# Notebook: a nanobody against YciE

The target is the ferritin-like metal-binding protein YciE from Oceanospirillaceae.

Target sequence: MSYRTVGDILEFSEGLHRHASALYEQLRDDTQRERVDMMLKLLADHEQRLATALERYRDGNKAAILNEWHQFEAADVADIVMDAKELHMDISVTELVQLALKVDDYLISAYQQLAAEASSAEVRALFEDLANLEQAEKISAVRAALSVDDW

Starting nanobody sequence: QVQLVESGGGSVQAGGSLRLSCAASGNTSIIKAMGWFRQAPGKEREGVAALNWRSGNTYYADSVKGRFTVSLDNAKNTVYLQMNSLKPEDTALYYCAASLLFLGDIIFNEKLYDYWGQGTQVTVSA

Backbone model:
């Protein structure tokens, strides 16, 4: 079993999003396919918005909240880390969306569990807010993917 | 974009020492972790040593603890691997790798690493 502070969990989550955003932007430099480039831009922006929001939550909360310890199992982390090798030149819009959703779905579930097990109302509200934010951004990304795919 | 160039490989007798260098260039401000990996002929590539770029904390595979030391020169954006008490089983192609994400729990998982060097050969004779 692993325990991490609220602050460590926010930093971990921010790192996942910034990593994905950087990889999407890197592939944009190499691709000539207009629909894939559009989707990469949308996904990079999606990930950047989530990372920025997590940074703001970390910066805007009291040290007492950020220093609370919670059970946080990272055993499946390797499965959700964006693998640069999967972002190949021939990747489809559908494949890109599927890769992006792995990170979003993991974090939504993790935040919901952390909220359910939270020791304080303030920590519960924080993780509920984060779960709702991730879900809203996931819905937005799926809608954008459907629009790009109609091309 | 980050570019990594390894150097310092060569041939040495068992019990000897070598120091490998990994010079990072390009947008090095985004690096969060650096790792050394090795691949012996016919084997899977394995993690050897790693460090957290910001804190300087170091990590080692059990097979090299006490013999290898990883270090960082921030001024030169260069990571070193000091290899002492070398054994024939240390013979491998050694790779430097950089990650935009630090995750200590999986620091030796190749999936974490986004940029890789070309490798430098280390050969240890009996």
């Amino acid at each position: 079993m692993s325990y991490r502070t609220v602050g460590d969990i926010l930093e971990f989550s921010e790192g996942l999003h910034r990593h994905a955003s950087a990889l999407y932007e890197q592939l944009r430099d190499d691709t000539q396919r207009e629909r894939v480039d559009m989707m990469l831009k949308l996904l990079a922006d999606h990930e950047q918005r989530l990372a920025t929001a997590l940074e703001r939550y970390r910066d805007g909360n009291k040290a007492a909240i950020l220093n609370e310890w919670h059970q946080f199992e990272a055993a499946d982390v390797a499965d959700i880390v964006m693998d640069a090798k999967e972002l190949h030149m021939d990747i489809s819009v559908t494949e890109l969306v599927q890769l992006a959703l792995k990170v979003d779905d993991y974090l939504i579930s993790a935040y919901q569990q952390l909220a359910a097990e939270a020791s304080s109302a303030e920590v519960r509200a924080l993780f509920e807010d984060l779960a709702n934010l991730e879900q809203a951004e996931k819905i937005s990304a799926v809608r954008a993917a459907l629009s790009v795919d109609d091309w | 974009q980050v570019q990594l160039v390894e150097s310092g490989g060569g041939s040495v007798q068992a019990g000897g020492s070598l120091r490998l260098s990994c010079a990072a260039s390009g947008n090095t401000s985004i690096i969060k972790a650096m790792g050394w990996f090795r691949q012996a002929p016919g084997k899977e590539r394995e993690g050897v040593a790693a460090l957290n770029w910001r804190s300087g904390n170091t990590y080692y595979a059990d097979s090299v603890k006490g013999r290898f030391t990883v270090s960082l020169d921030n001024a030169k954006n260069t990571v070193y691997l000091q290899m002492n008490s070398l054994k024939p089983e240390d013979t491998a192609l050694y790779y430097c790798a950089a990650s935009l994400l630090f995750l200590g729990d999986i620091i030796f998982n190749e999936k974490l690493y986004d940029y890789w060097g070309q490798g430098t050969q280390v050969t240890v004779s009996a």

Every structure and every change in binding below was computed; none was measured. Residues are numbered sequentially along each chain.

## L100A with I106L

The first variant carried two replacements in the binder's CDR3 loop. In the starting design, the first incumbent, binder Leu100 made only slight contact with target His19 and Ala22, while binder Ile106 packed against target Val77.

If you made L100A and I106L together in this binder, predicted binding to the target went down. The incumbent stayed. The model settled on no reliable placement for the variant, so no new contacts could be read. Ala is smaller than Leu and may have filled less space, but the pairing leaves the two effects unseparated.

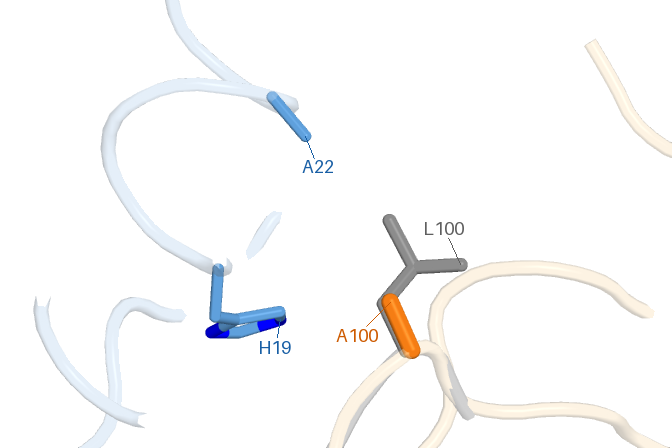
L100A, with the variant laid onto the earlier design's pose: old side chain gray, new one orange, target His19 and Ala22 blue. The close-ups each come from a single predicted structure, whose polar contacts are dashed; the description keeps to bonds found in a majority of the models.

## L101Y

Binder Leu101, also in CDR3, lay against target Gly15, Leu16, His19 and Val81. This variant put Tyr there.

With L101Y made, binding to the target was likely to be much poorer, according to the model. The replacement was dropped. No trustworthy pose emerged to show where Tyr101 went. A plausible reason is that Tyr, bulkier and more polar than Leu, suited this largely greasy contact less well.

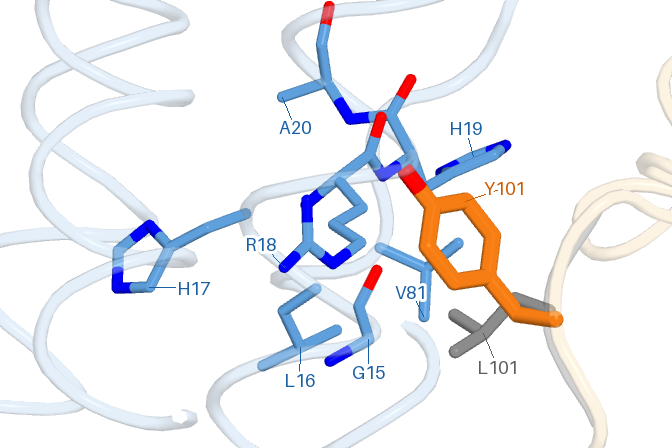
L101Y, with the variant laid onto the earlier design's pose, near target Gly15, Leu16, His19 and Val81.

## D105S

Binder Asp105 in CDR3 formed a salt bridge with target Arg4. The variant replaced it with Ser, which is small, polar and uncharged.

The takeaway for D105S: predicted binding deteriorated. The incumbent kept Asp105. The interface could not be modelled with confidence, but Ser cannot form a salt bridge, and losing that charge pairing probably contributed.

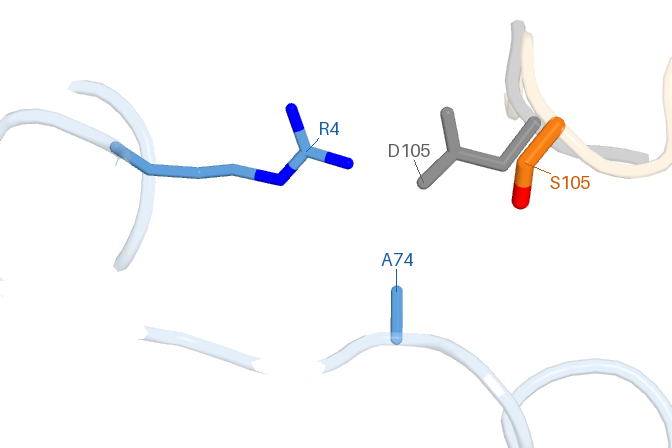
D105S, with the variant laid onto the earlier design's pose, near target Arg4 and Ala74.

## L112N

Binder Leu112, near the end of CDR3, touched target Val81 only lightly. Asn replaced it, exchanging a greasy side chain for a polar one.

Against the target, L112N made for a worse binder by the model's estimate, and it was not carried forward. Its contacts could not be assigned reliably. Asn's polarity may have been a poor match for Val81, although so light a contact offers only weak support for that.

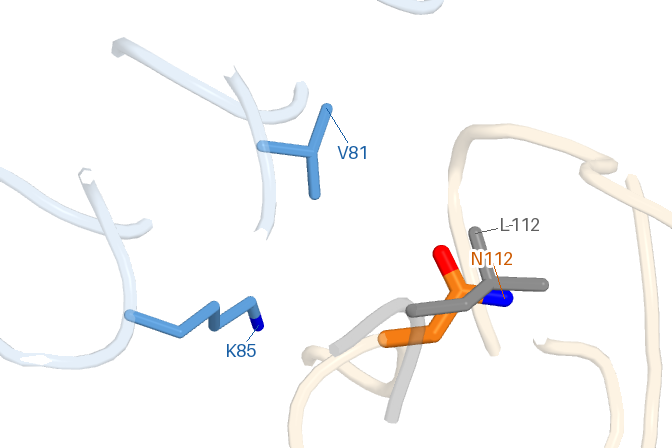
L112N, shown near target Val81 and Lys85.

## I106V with L112Q

Two CDR3 positions changed at once. Binder Ile106 still packed on target Val77 in the incumbent, and binder Leu112 still brushed target Val81.

Incorporating I106V and L112Q reduced predicted affinity, so both original residues remained. The variant's pose was too uncertain to interpret. Val is slightly smaller than Ile, and Gln is polar where Leu is not; either change could have mattered, and this variant cannot say which.

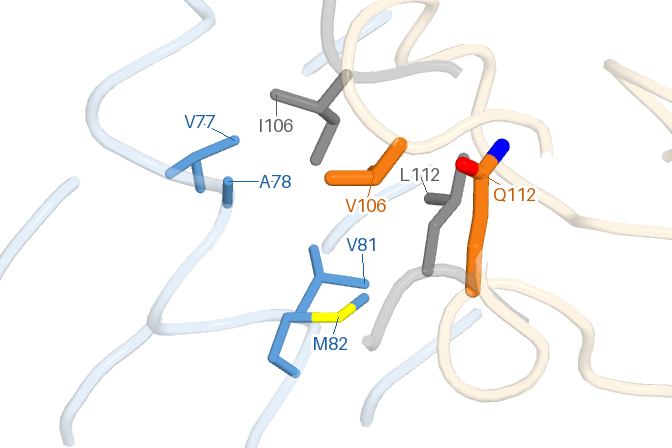
I106V and L112Q, shown near target Val77, Ala78, Val81 and Met82.

## L101F with L112R

This variant placed Phe at binder position 101, where Leu packed on target Gly15, Leu16, His19 and Val81. It also placed Arg at position 112, where Leu lightly met Val81.

Given L101F and L112R, the model expected binding that was diminished. Neither replacement was kept, and no dependable contacts were available for either. Phe is greasy but bulkier than Leu, and Arg brings a charge; the blame cannot be divided between them.

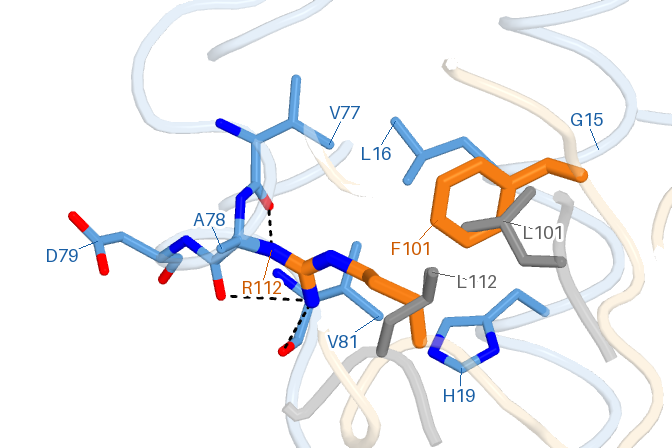
L101F and L112R, shown near target Gly15, Leu16, His19 and Val81.

## K111R

Binder Lys111 in CDR3 used its side chain to hydrogen-bond to the backbone of target Ala78, and it packed on Ala78 and Asp83. Arg preserved the positive charge in a larger side chain.

If you made K111R in this binder, binding to the target was predicted to go down. Lys111 stayed in the incumbent. Without a confident pose, the contacts do not explain the loss; they show only that keeping the charge was not enough.

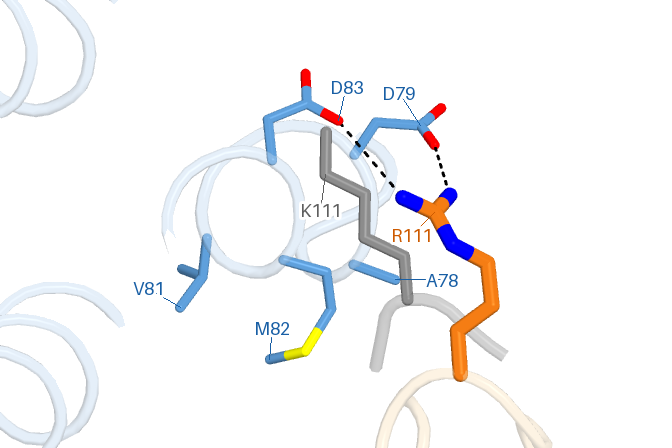
K111R, shown near target Ala78, Val81 and Asp83.

## D105I

Here binder Asp105, the partner of target Arg4 in a salt bridge, became Ile, a greasy residue with no charge.

With D105I made, binding to the target was likely to be far poorer, the model indicated. The incumbent was unchanged. The new side chain's surroundings were not resolved, but Ile can neither pair with Arg4's charge nor offer it a polar group, which may account for the large drop.

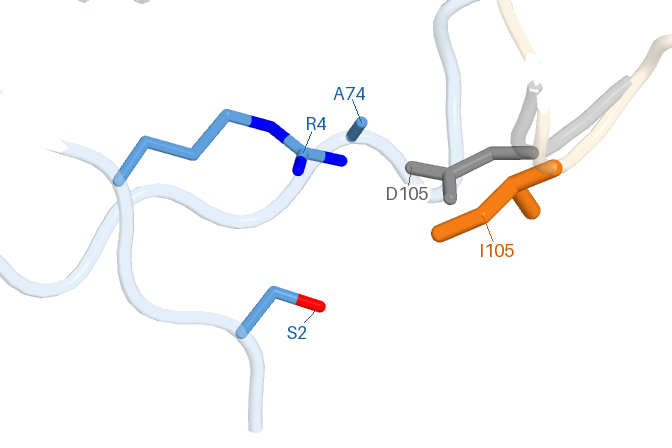
D105I, with the variant laid onto the earlier design's pose, near target Ser2, Arg4 and Ala74.

## L101D

Binder Leu101, packed on target Gly15, Leu16, His19 and Val81, was replaced with Asp, which is shorter and negatively charged.

The takeaway for L101D: predicted binding deteriorated sharply. Leu101 was retained. The model offered no firm arrangement of the variant. A charged group probably fitted poorly beside greasy target residues such as Leu16 and Val81.

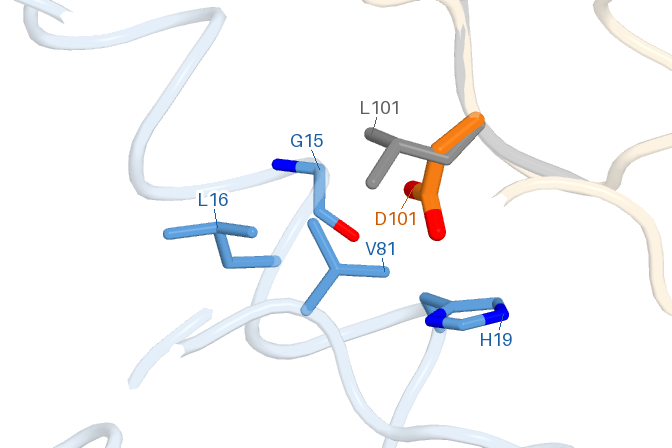
L101D, with the variant laid onto the earlier design's pose, near target Gly15, Leu16, His19 and Val81.

## Y115Q

Binder Tyr115, at the far end of CDR3, had only a slight contact with target Gln26. Gln removed the aromatic ring but kept a polar side chain.

Against the target, Y115Q made for a much worse binder in the computed ranking, and Tyr115 remained. No secure pose was found. The old contact was too slight to explain so large a loss, so the cause stays open.

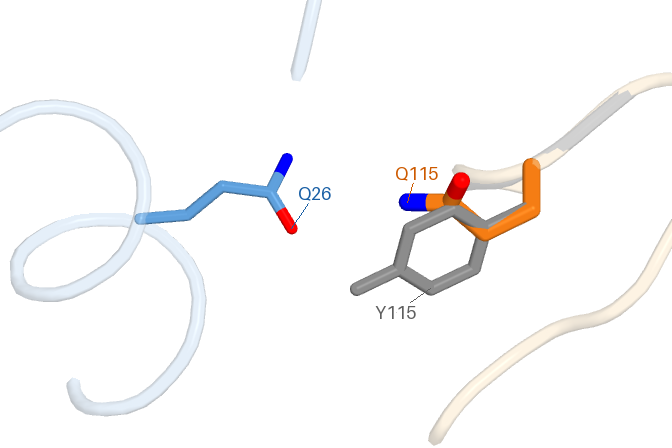
Y115Q, with the variant laid onto the earlier design's pose, near target Gln26.

## I30Y

Attention moved to CDR1, where binder Ile30 had no steady contact with the target. The variant placed Tyr there.

Incorporating I30Y boosted predicted affinity by a large margin, and the variant became the new incumbent. Tyr30 packed on target Arg18 and hydrogen-bonded to target Glu55. Binder Leu103, unchanged, also gained packing on target Val77. The likely reason is that Tyr offered both an aromatic ring and a polar hydroxyl where Ile had offered neither.

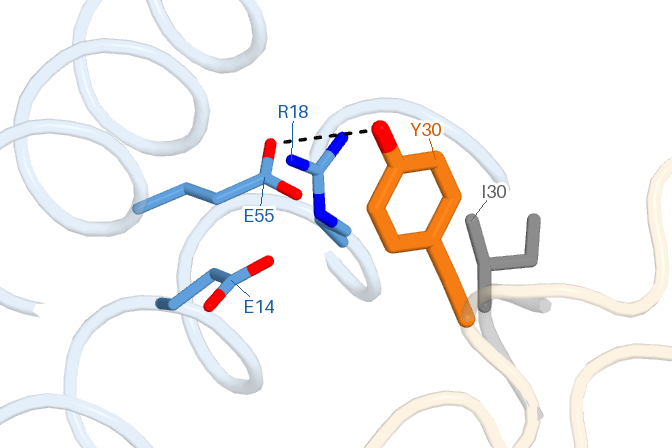
I30Y, with the old binder laid onto the new pose, near target Glu14, Arg18 and Glu55.

## L103Y

With Tyr30 in place, binder Leu103 in CDR3 packed on target Phe12 and Val77. This variant replaced it with Tyr.

Given L103Y, the model expected binding that was improved. The replacement was carried forward beside I30Y. Tyr103 kept the packing on Phe12 and Val77, added Ala74, and gained a hydrogen bond to target Arg4. Tyr can pack and hydrogen-bond at once, which probably helped here.

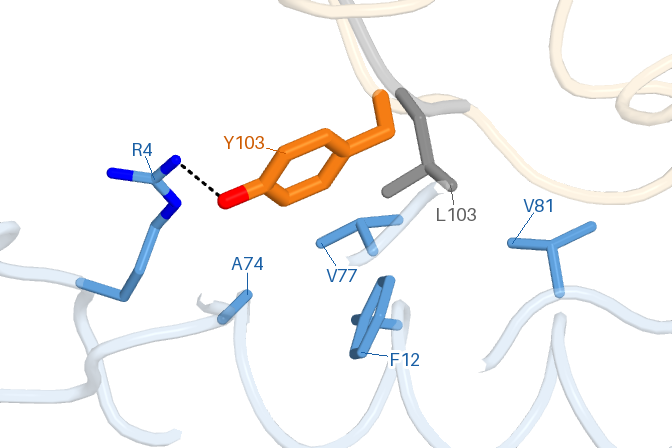
L103Y, shown near target Arg4, Phe12, Ala74 and Val77.

## Y103R

The same position was changed again. Binder Tyr103, now packing on target Phe12, Ala74 and Val77 and hydrogen-bonded to Arg4, became Arg.

If you made Y103R in this binder, predicted binding to the target went down steeply. Tyr103 stayed. The variant's contacts could not be placed, but a positive charge near target Arg4 would be expected to be repelled.

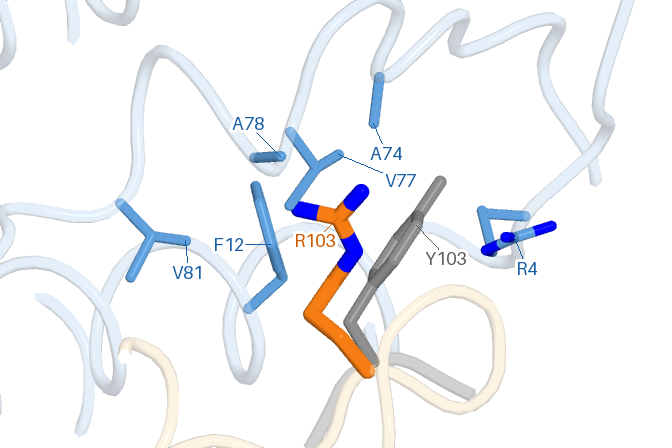
Y103R, with the variant laid onto the earlier design's pose, near target Arg4, Phe12, Ala74 and Val77.

## L101I

In the current incumbent, binder Leu101 packed on target Phe12, Gly15, Leu16 and His19. Ile is equally greasy and the same size, but branches differently.

With L101I made, binding to the target was likely to be far poorer, by the model's reckoning, and Leu101 was kept. Ile101 met the same four target residues. Elsewhere, binder Arg54 lost its salt bridge with target Glu11. That loss may have contributed, but the contacts at position 101 itself do not explain the result.

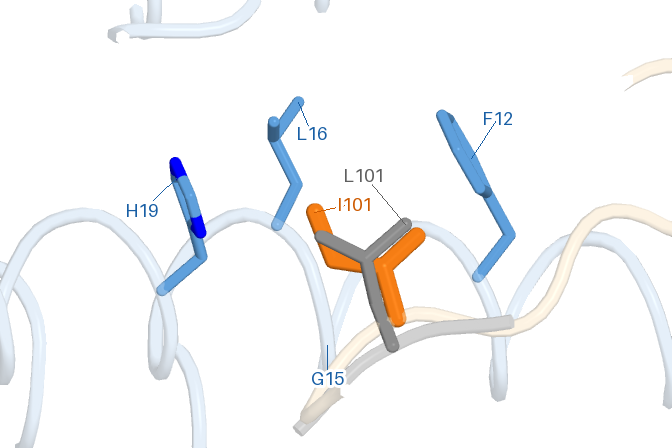
L101I, shown near target Phe12, Gly15, Leu16 and His19.

## L100Y with N109R

Binder Leu100 now packed on target Arg18, and binder Asn109, also in CDR3, had no steady target contact. The variant replaced them with Tyr and Arg.

The takeaway for L100Y with N109R: predicted binding held steady. Neither replacement was carried forward. Tyr100 packed on Arg18 and Ala22, while Arg109 only grazed target Ala78. Binder Leu101 gained Val81 but lost His19. These small gains and losses may have offset one another.

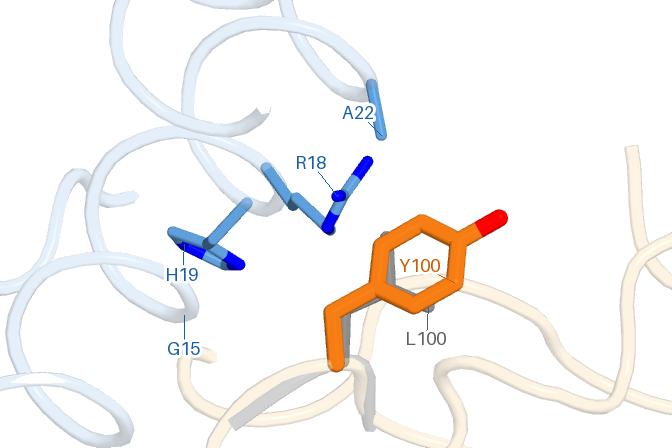
L100Y, shown near target Gly15, Arg18, His19 and Ala22.

## L100Y with D114V

The L100Y replacement returned with a different partner. Binder Leu100 packed on target Arg18. Binder Asp114, late in CDR3, hydrogen-bonded to target His19, packed on His19 and Ala22, and made a backbone hydrogen bond to target Gln26. Val took its place.

Against the target, L100Y with D114V made for a better binder, the model predicted, and both replacements joined the incumbent. Tyr100 packed on Gly15 and Arg18. Val114 packed on Ala22 and Leu23 and kept the backbone bond to Gln26, while Leu101 gained Val81. Greasy Val probably suited Ala22 and Leu23, but the benefit belongs to the pair.

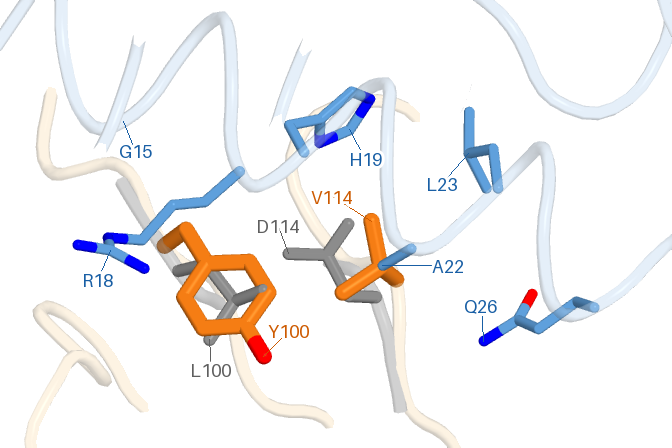
D114V and L100Y, shown near target Gly15, Arg18, Ala22, Leu23 and Gln26.

## L101I, on the updated incumbent

Binder Leu101 now packed on target Phe12, Gly15, Leu16, His19 and Val81. Ile was placed there once more, this time alongside Tyr100 and Val114.

Incorporating L101I did not alter predicted affinity appreciably, and the incumbent kept Leu101. Ile101 packed on the same five target residues, consistent with the similar size and greasiness of the two side chains.

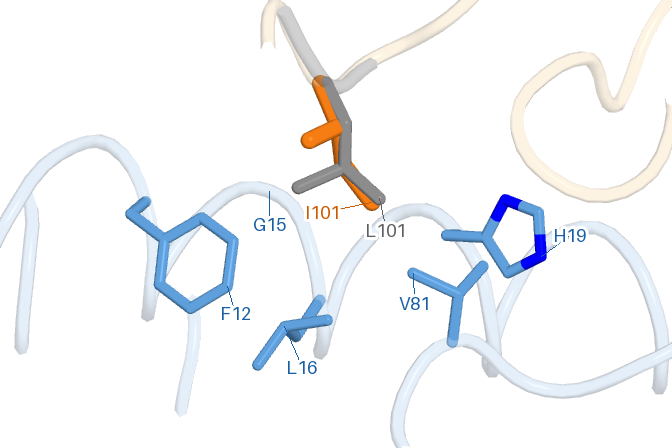
L101I, shown near target Phe12, Gly15, Leu16, His19 and Val81.

## The final design

The overall best was the variant that added L100Y and D114V to I30Y and L103Y. It was predicted to bind far better than the starting nanobody.

Final nanobody sequence: QVQLVESGGGSVQAGGSLRLSCAASGNTSYIKAMGWFRQAPGKEREGVAALNWRSGNTYYADSVKGRFTVSLDNAKNTVYLQMNSLKPEDTALYYCAASYLFYGDIIFNEKLYVYWGQGTQVTVSA

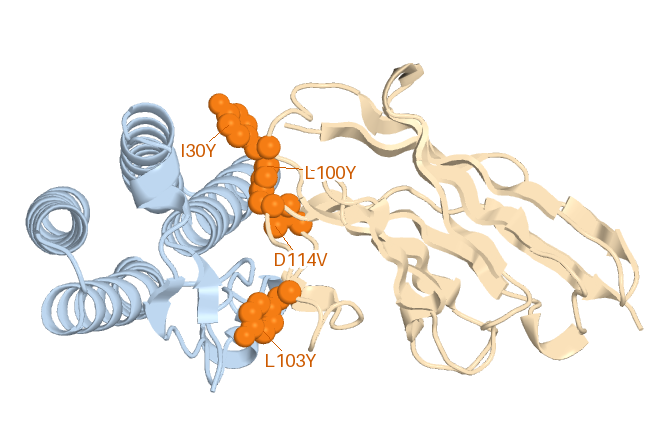
The whole final complex, with the target pale blue, the binder pale orange, and the side chains that differ from the start shown as orange spheres.

## What this target wants from a binder

The predictions favor a greasy CDR3 residue at position 101, set against target Phe12, Gly15, Leu16, His19 and Val81. Leu served throughout; Tyr and Asp cost much, and Phe fared worse alongside L112R. Ile was costly in one background and neutral in another, so its value depends on the surroundings.

Tyr is favored at positions 30 and 103: the first reaches target Arg18 and Glu55, the second packs on Phe12, Ala74 and Val77. Arg at 103 is best avoided. Tyr100 and Val114 are favored as a pair, since neither was tested alone.

Near target Arg4, the predictions favored Asp105 over Ser or Ile, though only in the starting design; the final model no longer shows that salt bridge. Lys111 outperformed Arg, and Tyr115 outperformed Gln for reasons the contacts leave unclear. At 112, Leu is favored over Asn, with Gln and Arg also faring worse in paired variants. Ile106 was changed only in pairs, so its own preference is unsettled.

Binder Lys32 and Arg54 both form salt bridges with target Glu11 in the final model. Neither was varied, but keeping a positive charge at each is a reasonable starting point.